Minibinder design against Amidohydrolase 2 from Halothermothrix orenii

Target sequence: MVFFSAVRRSTPERIIRDMKLNNISKSVVLQLNTPECDSSEDIAEVIPKYDELITFGNIHPYDRELSLKIERNLNFGVKGWKIAPHVIDIDIDDAKTIQLLKLLAQTKLPIISCSGLAFPENRIKKLPGKIRKNLETQNINKFYKVLKEIPNVPFIFAHAGMYQTKELVKLMKLYPNTYVEISTQPPAKIRLLLDEIGSERILYGTDYPAFNHSFSIVSVLRATKDETERKNIFYNNAKKLLKI

Starting binder: MYKQVAIIYDDEELKNLSKEEAKEKAKELIEEAKKQGADSVTVMFDLGDGIIAASYDAEDDLETIIEL

The two are predicted to dock like this:
Amino acid sequence: MVFFSAVRRSTPERIIRDMKLNNISKSVVLQLNTPECDSSEDIAEVIPKYDELITFGNIHPYDRELSLKIERNLNFGVKGWKIAPHVIDIDIDDAKTIQLLKLLAQTKLPIISCSGLAFPENRIKKLPGKIRKNLETQNINKFYKVLKEIPNVPFIFAHAGMYQTKELVKLMKLYPNTYVEISTQPPAKIRLLLDEIGSERILYGTDYPAFNHSFSIVSVLRATKDETERKNIFYNNAKKLLKI
Amino acid sequence: MYKQVAIIYDDEELKNLSKEEAKEKAKELIEEAKKQGADSVTVMFDLGDGIIAASYDAEDDLETIIEL
């Protein structure tokens, strides 16, 4: 969830300053795509001005000009694709979403999705049905159909699958071309991922500006003292995945 | 220099905190960090059955609390 003040902290100058303070050389900027916000204009404004910034494209599954927008984003130089099922209120395994993901997979660029339940299941069951349905759009159990359809593209699960990290681990063991990004997650969750899937498929992320860049750094450093694990999470895995 | 502070409370002794107690403690930690010169603060309490996160940034002078 992003607060209005956190959005105002998202200026390119502020992001780059915080990156320098934390010795971060590159950041992937992931934009929200709501009905009121066209992310393609944000990409055009930001990326050409700053060598430090990389972005992913974000296309709505029900857009009537999918091929045109895919080509436009490729011309911008995007390095991957973002989808956020709870933001667009569409199940990750919806037929139109699967159709989009198949087209995106043809670009051979990685795909990142928000993933997992934002609350424990016992809390979700008590929520109003409309809110519960929205939270379920990215339930880990819906990604099996997705990965079966696009097994050959790198697929990234954001936020360690939230409260479904154990379900995510099961899924990732079945699909080796998958990655997990650990923003907002405590050290114990990162340790669990390291123990279960190793360090080569774990990616550092911040969810900046909601959390400052130092938070995820501290979380990783508390999860592991191993320099190889740290280098993989902070640098090697993203460099290899994004070919930078 | 813009000083950033991150504080993570995940000790088992802290699992007894209520969400309201964690929110109050997060505010206290932000204020203490500000007194020590922090310009950006993120605090998290991992309570086991939920997460309380709070943040402050001096440039927008806004404190936010997130319940996850």
């Amino acid at each position: 969830m992003v607060f209005f003040s956190a959005v105002r902290r998202s200026t390119p100058e502020r992001i780059i300053r915080d990156m320098k303070l934390n010795n971060i050389s590159k950041s992937v900027v992931l934009q929200l795509n709501t009905p009121e916000c066209d992310s393609s204009e944000d990409i055009a404004e930001v990326i050409p001005k700053y060598d430090e910034l990389i972005t992913f494209g974000n296309i709505h599954p029900y857009d009537r000009e999918l091929s045109l927008k895919i080509e436009r984003n490729l011309n911008f130089g995007v390095k991957g694709w973002k989808i956020a099922p709870h933001v667009i209120d569409i199940d990750i395994d919806d037929a139109k979403t699967i159709q989009l993901l198949k087209l995106l997979a043809q670009t051979k660029l990685p795909i990142i999705s928000c993933s997992g339940l934002a609350f424990p299941e016992n809390r979700i069951k008590k929520l109003p049905g409309k809110i519960r349905k929205n939270l379920e759009t990215q339930n880990i159990n819906k990604f099996y159909k997705v990965l079966k359809e696009i097994p050959n593209v790198p697929f990234i699960f954001a936020h360690a699958g939230m409260y479904q990290t154990k379900e995510l681990v099961k899924l990732m063991k079945l699909y080796p071309n998958t990655y997990v990004e650990i923003s907002t997650q405590p050290p114990a969750k990162i340790r669990l991922l390291l123990d279960e899937i190793g360090s080569e498929r774990i990616l550092y992320g911040t969810d900046y500006p909601a959390f400052n860049h130092s938070f995820s750094i501290v979380s990783v450093l508390r999860a592991t003292k191993d320099e190889t694990e740290r280098k993989n999470i902070f640098y090697n895995n993203a460099k290899k995945l994004l070919k930078i | 220099m813009y000083k950033q502070v991150a504080i993570i409370y995940d000790d088992e002794e802290l699992k007894n905190l209520s969400k309201e107690e964690a929110k109050e403690k997060a505010k206290e930690l932000i204020e203490e960090a500000k007194k020590q010169g922090a310009d950006s603060v993120t605090v998290m309490f991992d309570l086991g059955d939920g997460i309380i996160a709070a943040s402050y940034d001096a440039e927008d002078d806004l404190e936010t609390i997130i319940e996850l």

Every structure and outcome here is a computed view of the interface, and none is a laboratory measurement.

1. Q4E+I51Y+L68F changes three strands of the starting binder, which has no reliable placement on the target. Following these mutations, the binder is predicted to bind more strongly. E4 hydrogen-bonds to target N22 and S214, Y51 rests against target Y163 and P186, and F68 meets target M162 and F211. Larger aromatic surfaces and a polar anchor probably settle the sheet together. This variant becomes the working design.

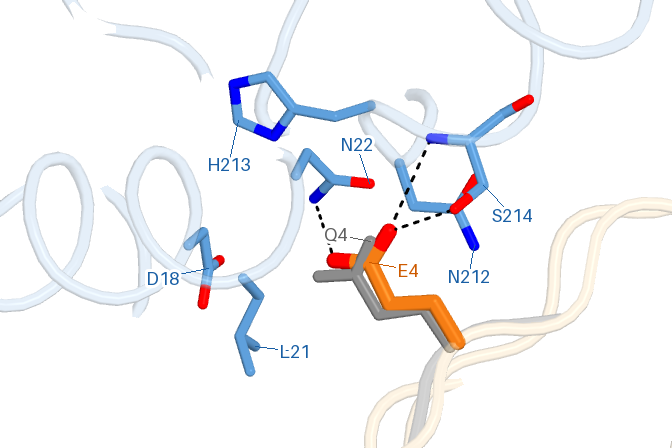
Q4E, with the old side chain in gray, the new one in orange, and target residues including D18, N22 and S214 in blue. Throughout, dashed lines are the polar contacts of just the one model drawn; the discussion ignores those that don't recur across predictions.

2. F45I+I66F exchanges two strand residues, neither in consistent contact with the target. The variant is annotated as affinity-enhancing in the prediction. I45 still makes no lasting contact, but F66 lies against target F211, and the backbone of binder F68 gains a hydrogen bond to target R123. The aromatic pairing is the likelier cause, though I45 could act through the fold. Both mutations are kept.

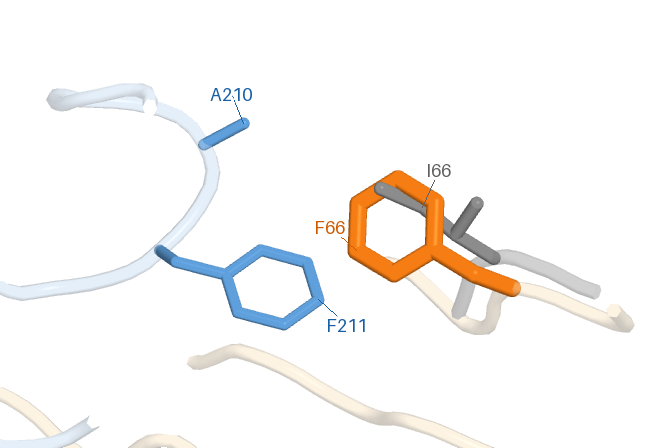
I66F beside target A210 and F211.

3. Y51L+D60W replaces the tyrosine touching target Y163 and P186 and an aspartate salt-bridged to target R9. Per the model, the pair probably lowers affinity sharply. L51 retains only P186, while W60 lies against target R9, R14 and P209. The added bulk apparently cannot repay the loss of a ring contact and a charge pair. The working design is unchanged.

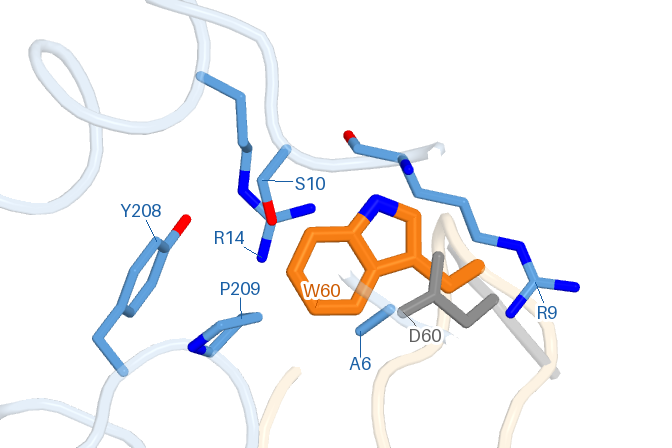
D60W with target R9, R14, Y208 and P209.

4. A6L+I8L alters the first strand, where A6 touches target S214, F215 and V218, and I8 sits among target P187, F215, V218 and S219. The modelled interaction suffers badly, and the binder no longer has a dependable position. This strand lies close against a target helix, so there may be little room for a larger or differently branched side chain. Neither mutation is kept.

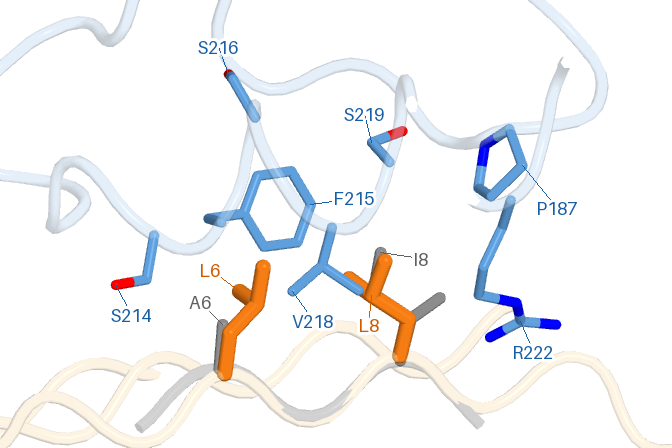
A6L+I8L overlaid on the working design's pose, near target S214, F215, V218 and S219.

5. In T42Y+F66V, both original residues touch target F211, and T42 also contacts target F215 and hydrogen-bonds to target N212. The pair is a large predicted loss for binding and is dropped. Y42 keeps the phenylalanine contacts but not the hydrogen bonds, V66 falls short of the target, and binder Y51, A53 and S55 each lose a contact. A bulky residue mid-sheet may lift its neighbours away.

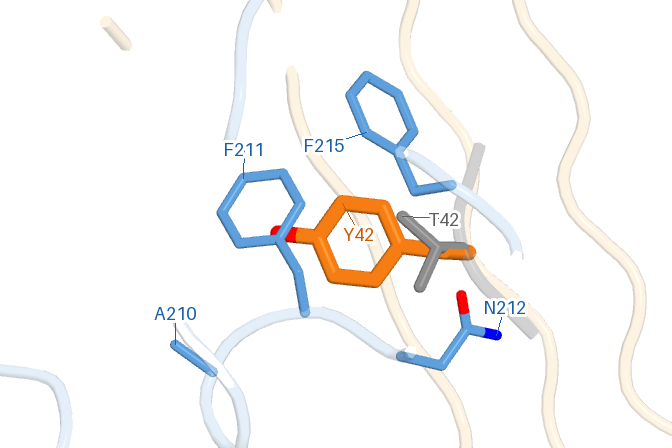
T42Y with target F211, N212 and F215.

6. I8L+Y51T changes the isoleucine on the target helix and the tyrosine against target Y163 and P186. On this prediction, binding would be much weaker. L8 holds target P187, F215 and R222 but loses V218 and S219, and T51 offers only a hydrogen bond to Y163. Thinner nonpolar packing at both sites is a plausible cause. The working design stands.

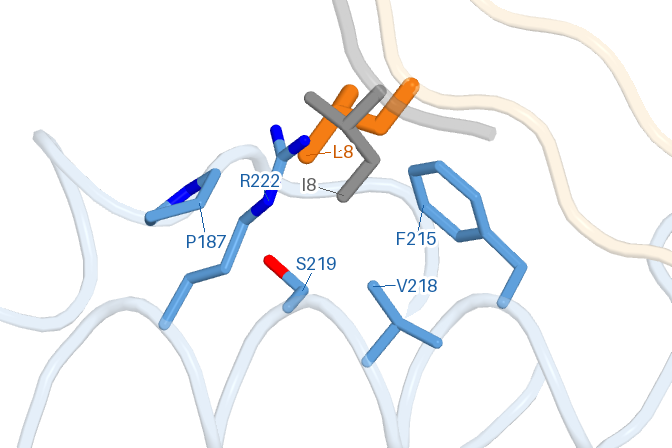
I8L among target P187, F215, V218, S219 and R222.

7. A6F+D10E+S55N affects the alanine facing the target helix, an aspartate paired with target R222, and a serine bonded to the backbone of target A210. With these mutations, the binder is expected to bind far more weakly, and they are discarded. No trustworthy arrangement emerges, so new contacts cannot be read. Crowding by F6 would fit variant 4, but neither variant isolates that position.

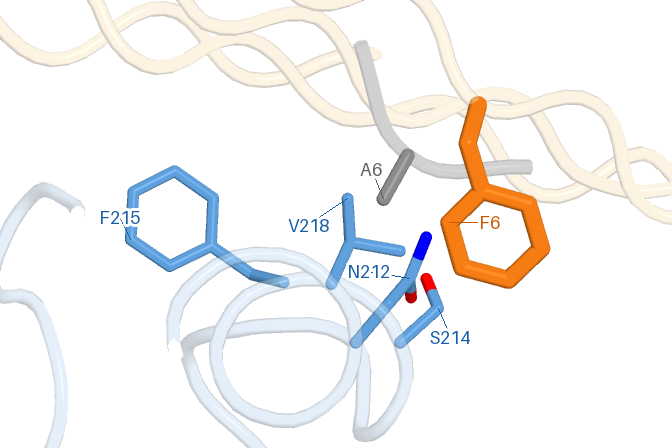
A6F with target N212, S214, F215 and V218.

8. E4Q+I8L+E20K changes the glutamate bonded to target N22 and S214, the isoleucine on the target helix, and a helical residue with no regular partner. The prediction marks the variant as strongly affinity-lowering, and it is set aside. The binder's placement becomes uncertain. I8L is a suspect, being shared with variants 4 and 6, though the shift toward positive charge may also suit this arginine-rich site poorly.

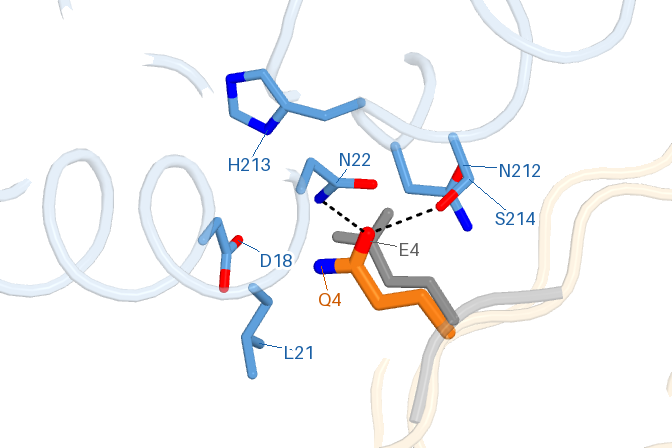
E4Q near target D18, N22 and S214.

9. E4D+D10E+K19R+V41I makes four conservative changes. E4 bonds to target N22 and S214, D10 pairs with target R222, K19 lies near target R123, and V41 grazes target N212. Per the model, the set probably lowers affinity. E10 keeps its salt bridge and adds contacts, while R19 and I41 change little. D4 retains only N22, suggesting that aspartate is too short, and binder F68 loses its backbone bond to target Y163. None is carried forward.

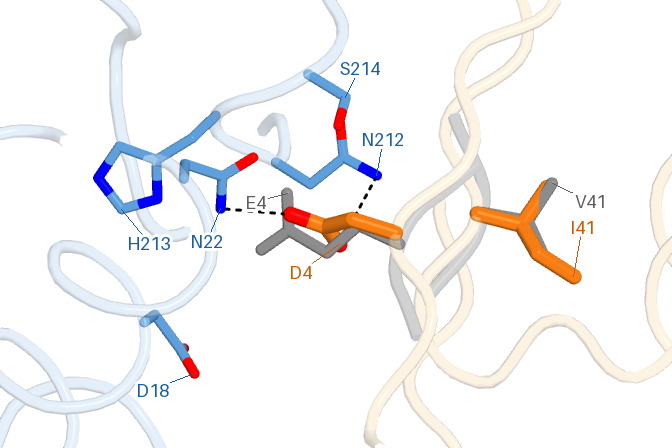
E4D+V41I with target N22, N212 and S214.

10. Y2R+E4Q+D10S+F66K replaces residues whose target partners include R17 and L21, N22 and S214, R222, and F211, respectively. The predicted interaction suffers. Binder R2 gains a salt bridge to target D18, but Q4 loses the bond to the S214 backbone, and S10 and K66 lose touch with the target. These losses probably outweigh the gains, and the working design stays as it is.

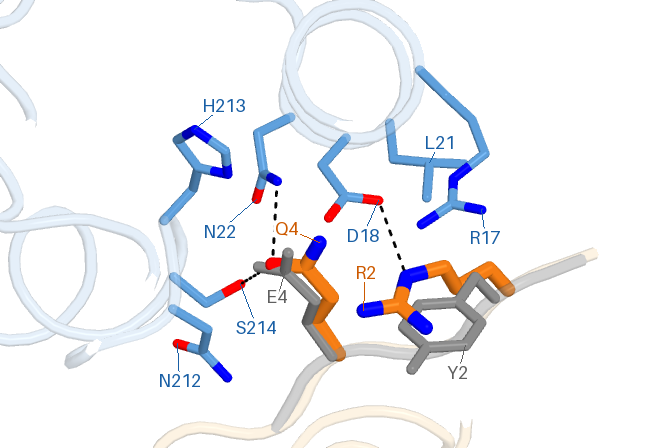
Y2R+E4Q with target R17, D18, L21, N22 and S214.

11. Y2R+D57Y replaces the tyrosine against target R17 and L21 and an aspartate salt-bridged to target R9 and R14. The pair is a computed gain for binding. R2 keeps the tyrosine's contacts and pairs with target D18, despite the like charge of R17. Y57 settles against target Y208, P209 and N212 and hydrogen-bonds to the P209 backbone. Its ring may be worth more than the exposed salt bridges, although the two contributions are not separated. Both mutations join the working design.

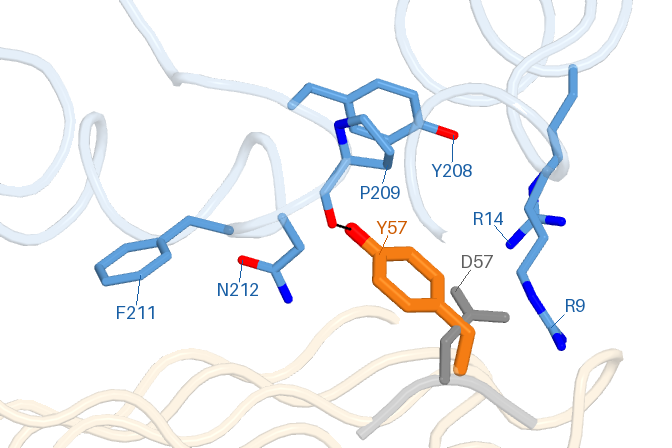
D57Y with target R9, R14, Y208, P209 and N212.

12. R2D+A6W+I8S+F66R changes the arginine paired with target D18, two residues against target F215 and V218, and the ring on target A210 and F211. On this prediction, the mutations would make binding far weaker, and none is kept. The binder finds no well-defined position. Repulsion from D18, crowding by tryptophan and the removal of nonpolar side chains could all contribute.

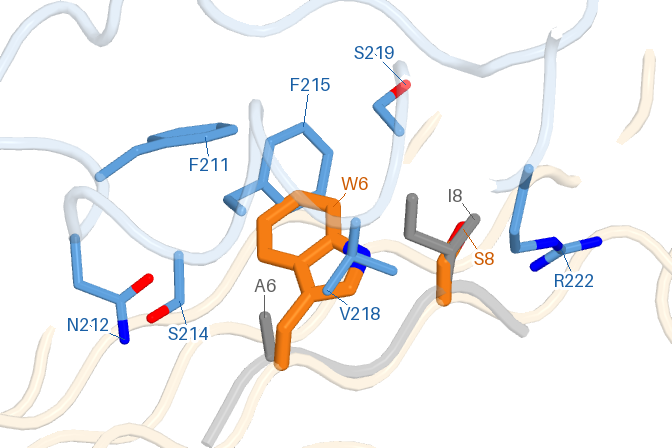
A6W+I8S overlaid on the working design's pose, near target S214, F215, V218 and R222.

13. In D49E+A53L+Y57D, the original D49 bonds through its backbone to target R123, A53 touches target F211, and Y57 covers target Y208, P209 and N212. Following these mutations, the binder is predicted to bind about as strongly as before. L53 extends to target T184 and F215, D57 trades the ring contacts for a salt bridge to target R14, and E49 only brushes target Y163. A gain at position 53 may cancel a loss at 57. The working design is retained.

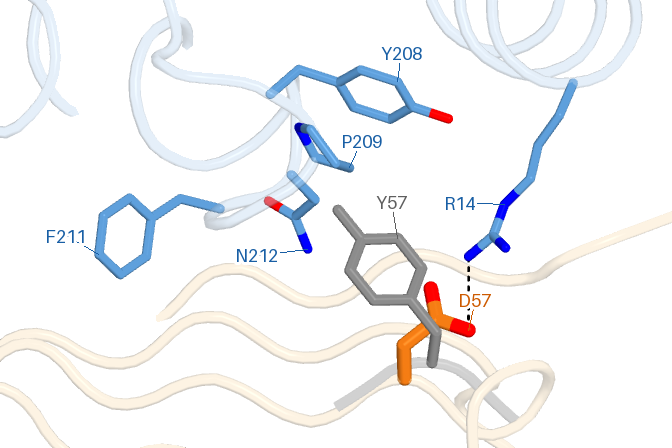
Y57D with target R14, Y208, P209 and N212.

14. K3R+D10R+K19Q+F66H alters a lysine with no stable target contact, the aspartate paired with target R222, the lysine near target R123, and the ring on target A210 and F211. The computed annotation is strongly affinity-lowering, with no reliable binding geometry. R10 would put a positive charge beside R222, and histidine is a more polar partner for F211, so either may be responsible. The variant is dropped.

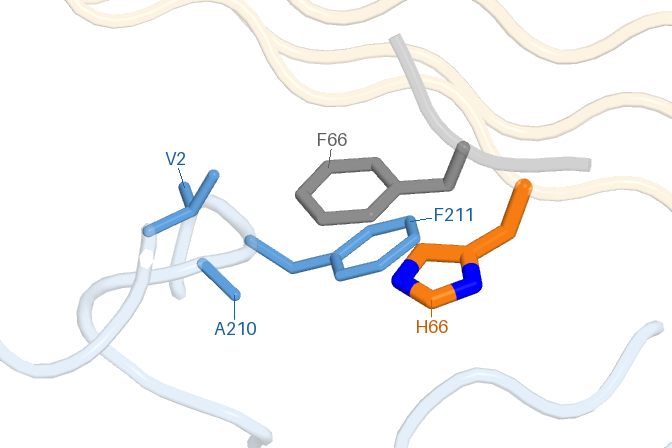
F66H beside target A210 and F211.

15. E4Y+F68N replaces the glutamate bonded to target N22 and S214 and the terminal ring against target M162 and F211. Per the model, this probably lowers affinity greatly. Y4 bonds to target D18 but loses N22, and N68 exchanges its nonpolar contacts for hydrogen bonds to target A118 and R123. Binder Y51 also leaves target Y163 and P186, suggesting that both ends of the interface loosen. Neither mutation is adopted.

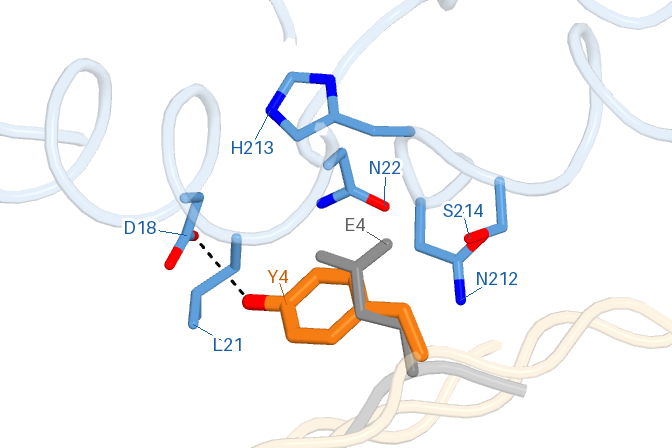
E4Y with target D18, N22, N212 and S214.

16. E4Q+F68N starts from the same glutamate and phenylalanine contacts. The modelled interaction suffers, though less than in variant 15. Q4 hydrogen-bonds to target D18, N22 and S214, while N68 again misses target M162 and F211, and Y51 again loses its packing. Since the two variants differ only at position 4, glutamine appears better tolerated than tyrosine, perhaps because it preserves glutamate's shape. The working design keeps E4 and F68.

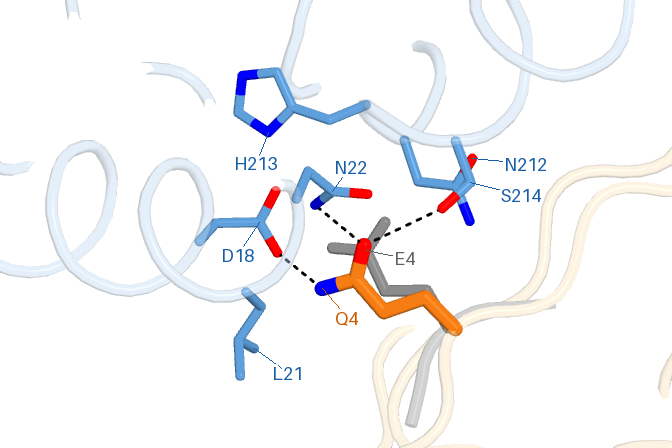
E4Q with target D18, L21, N22 and S214.

17. S55F+Y57D changes the serine bonded to the backbone of target A210 and the tyrosine on target Y208, P209 and N212. The pair is a predicted loss for binding and is not kept. F55 touches target A210 and F211 without the hydrogen bond, D57 pairs with target R14, and binder A53 loses F211. Giving up both bonds to this target loop's backbone probably costs more than the new contacts return.

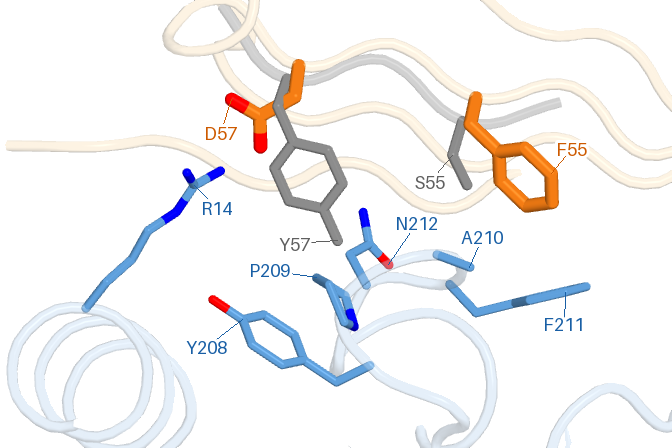
S55F+Y57D with target R14, P209, A210 and F211.

18. K19F+D49E+A53L+L62V changes a lysine near the like-charged target R123, an aspartate whose backbone bonds to that arginine, the alanine on target F211, and a leucine against target R9. On this prediction, binding would be stronger. F19 rests on R123, E49 keeps the backbone bond, L53 spans target T184, F211 and F215, and V62 only skims R9. Binder Y51 gains bonds to target T184 and Q185 but leaves P186, and binder F68 leaves F211. Fuller central packing and relief of repulsion are likely reasons. All four mutations are kept.

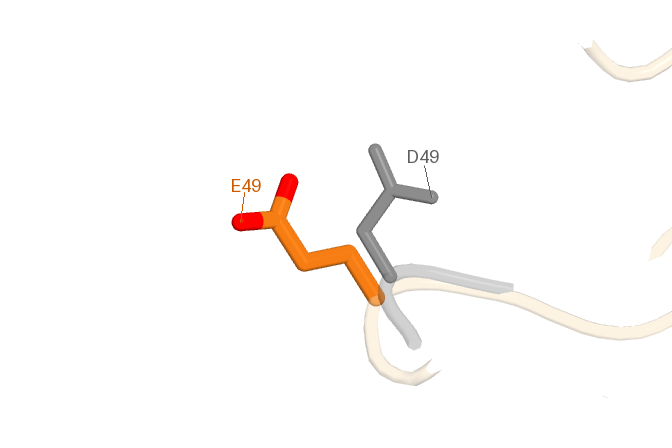
D49E, with no target residue near enough to be drawn.

Variant 18 is the best design overall, with a confidently modelled interface and far better predicted binding than the start. It carries Y2R+Q4E+K19F+F45I+D49E+I51Y+A53L+D57Y+L62V+I66F+L68F.

Final binder: MRKEVAIIYDDEELKNLSFEEAKEKAKELIEEAKKQGADSVTVMIDLGEGYILASYYAEDDVETIFEF

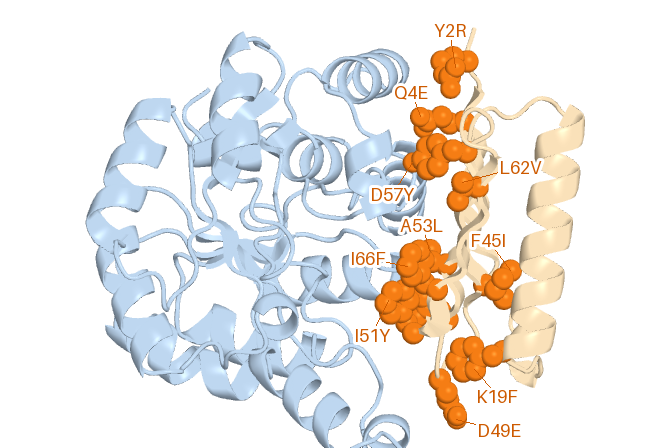
The final complex, with the target in pale blue, the binder in pale orange, and side chains that differ from the start as orange spheres.

The predictions favor a sheet that covers target F211 and F215 with closely fitted, largely nonpolar side chains. Because the mutations come in groups, each positional preference is an inference. Against the target helix, the binder does best with a small A6 and a beta-branched I8. In the centre, binder M44 and L53 supply packing, while the small hydroxyl residues T42 and S55 bond to the target loop at N212 and A210.

Around this core, the favored binder residues are aromatic: Y51 on target Y163, Y57 on target Y208 and P209, F66 on target F211, F68 on target M162, and F19 on target R123. Binder E4 has the reach to hydrogen-bond with target N22 and S214, and an acid at binder position 10 complements target R222.

The predictions argue against bulk at binder positions 6, 42 and 55, leucine or serine at 8, removing the acid at 10, and smaller or more polar replacements for the rings at 51, 66 and 68.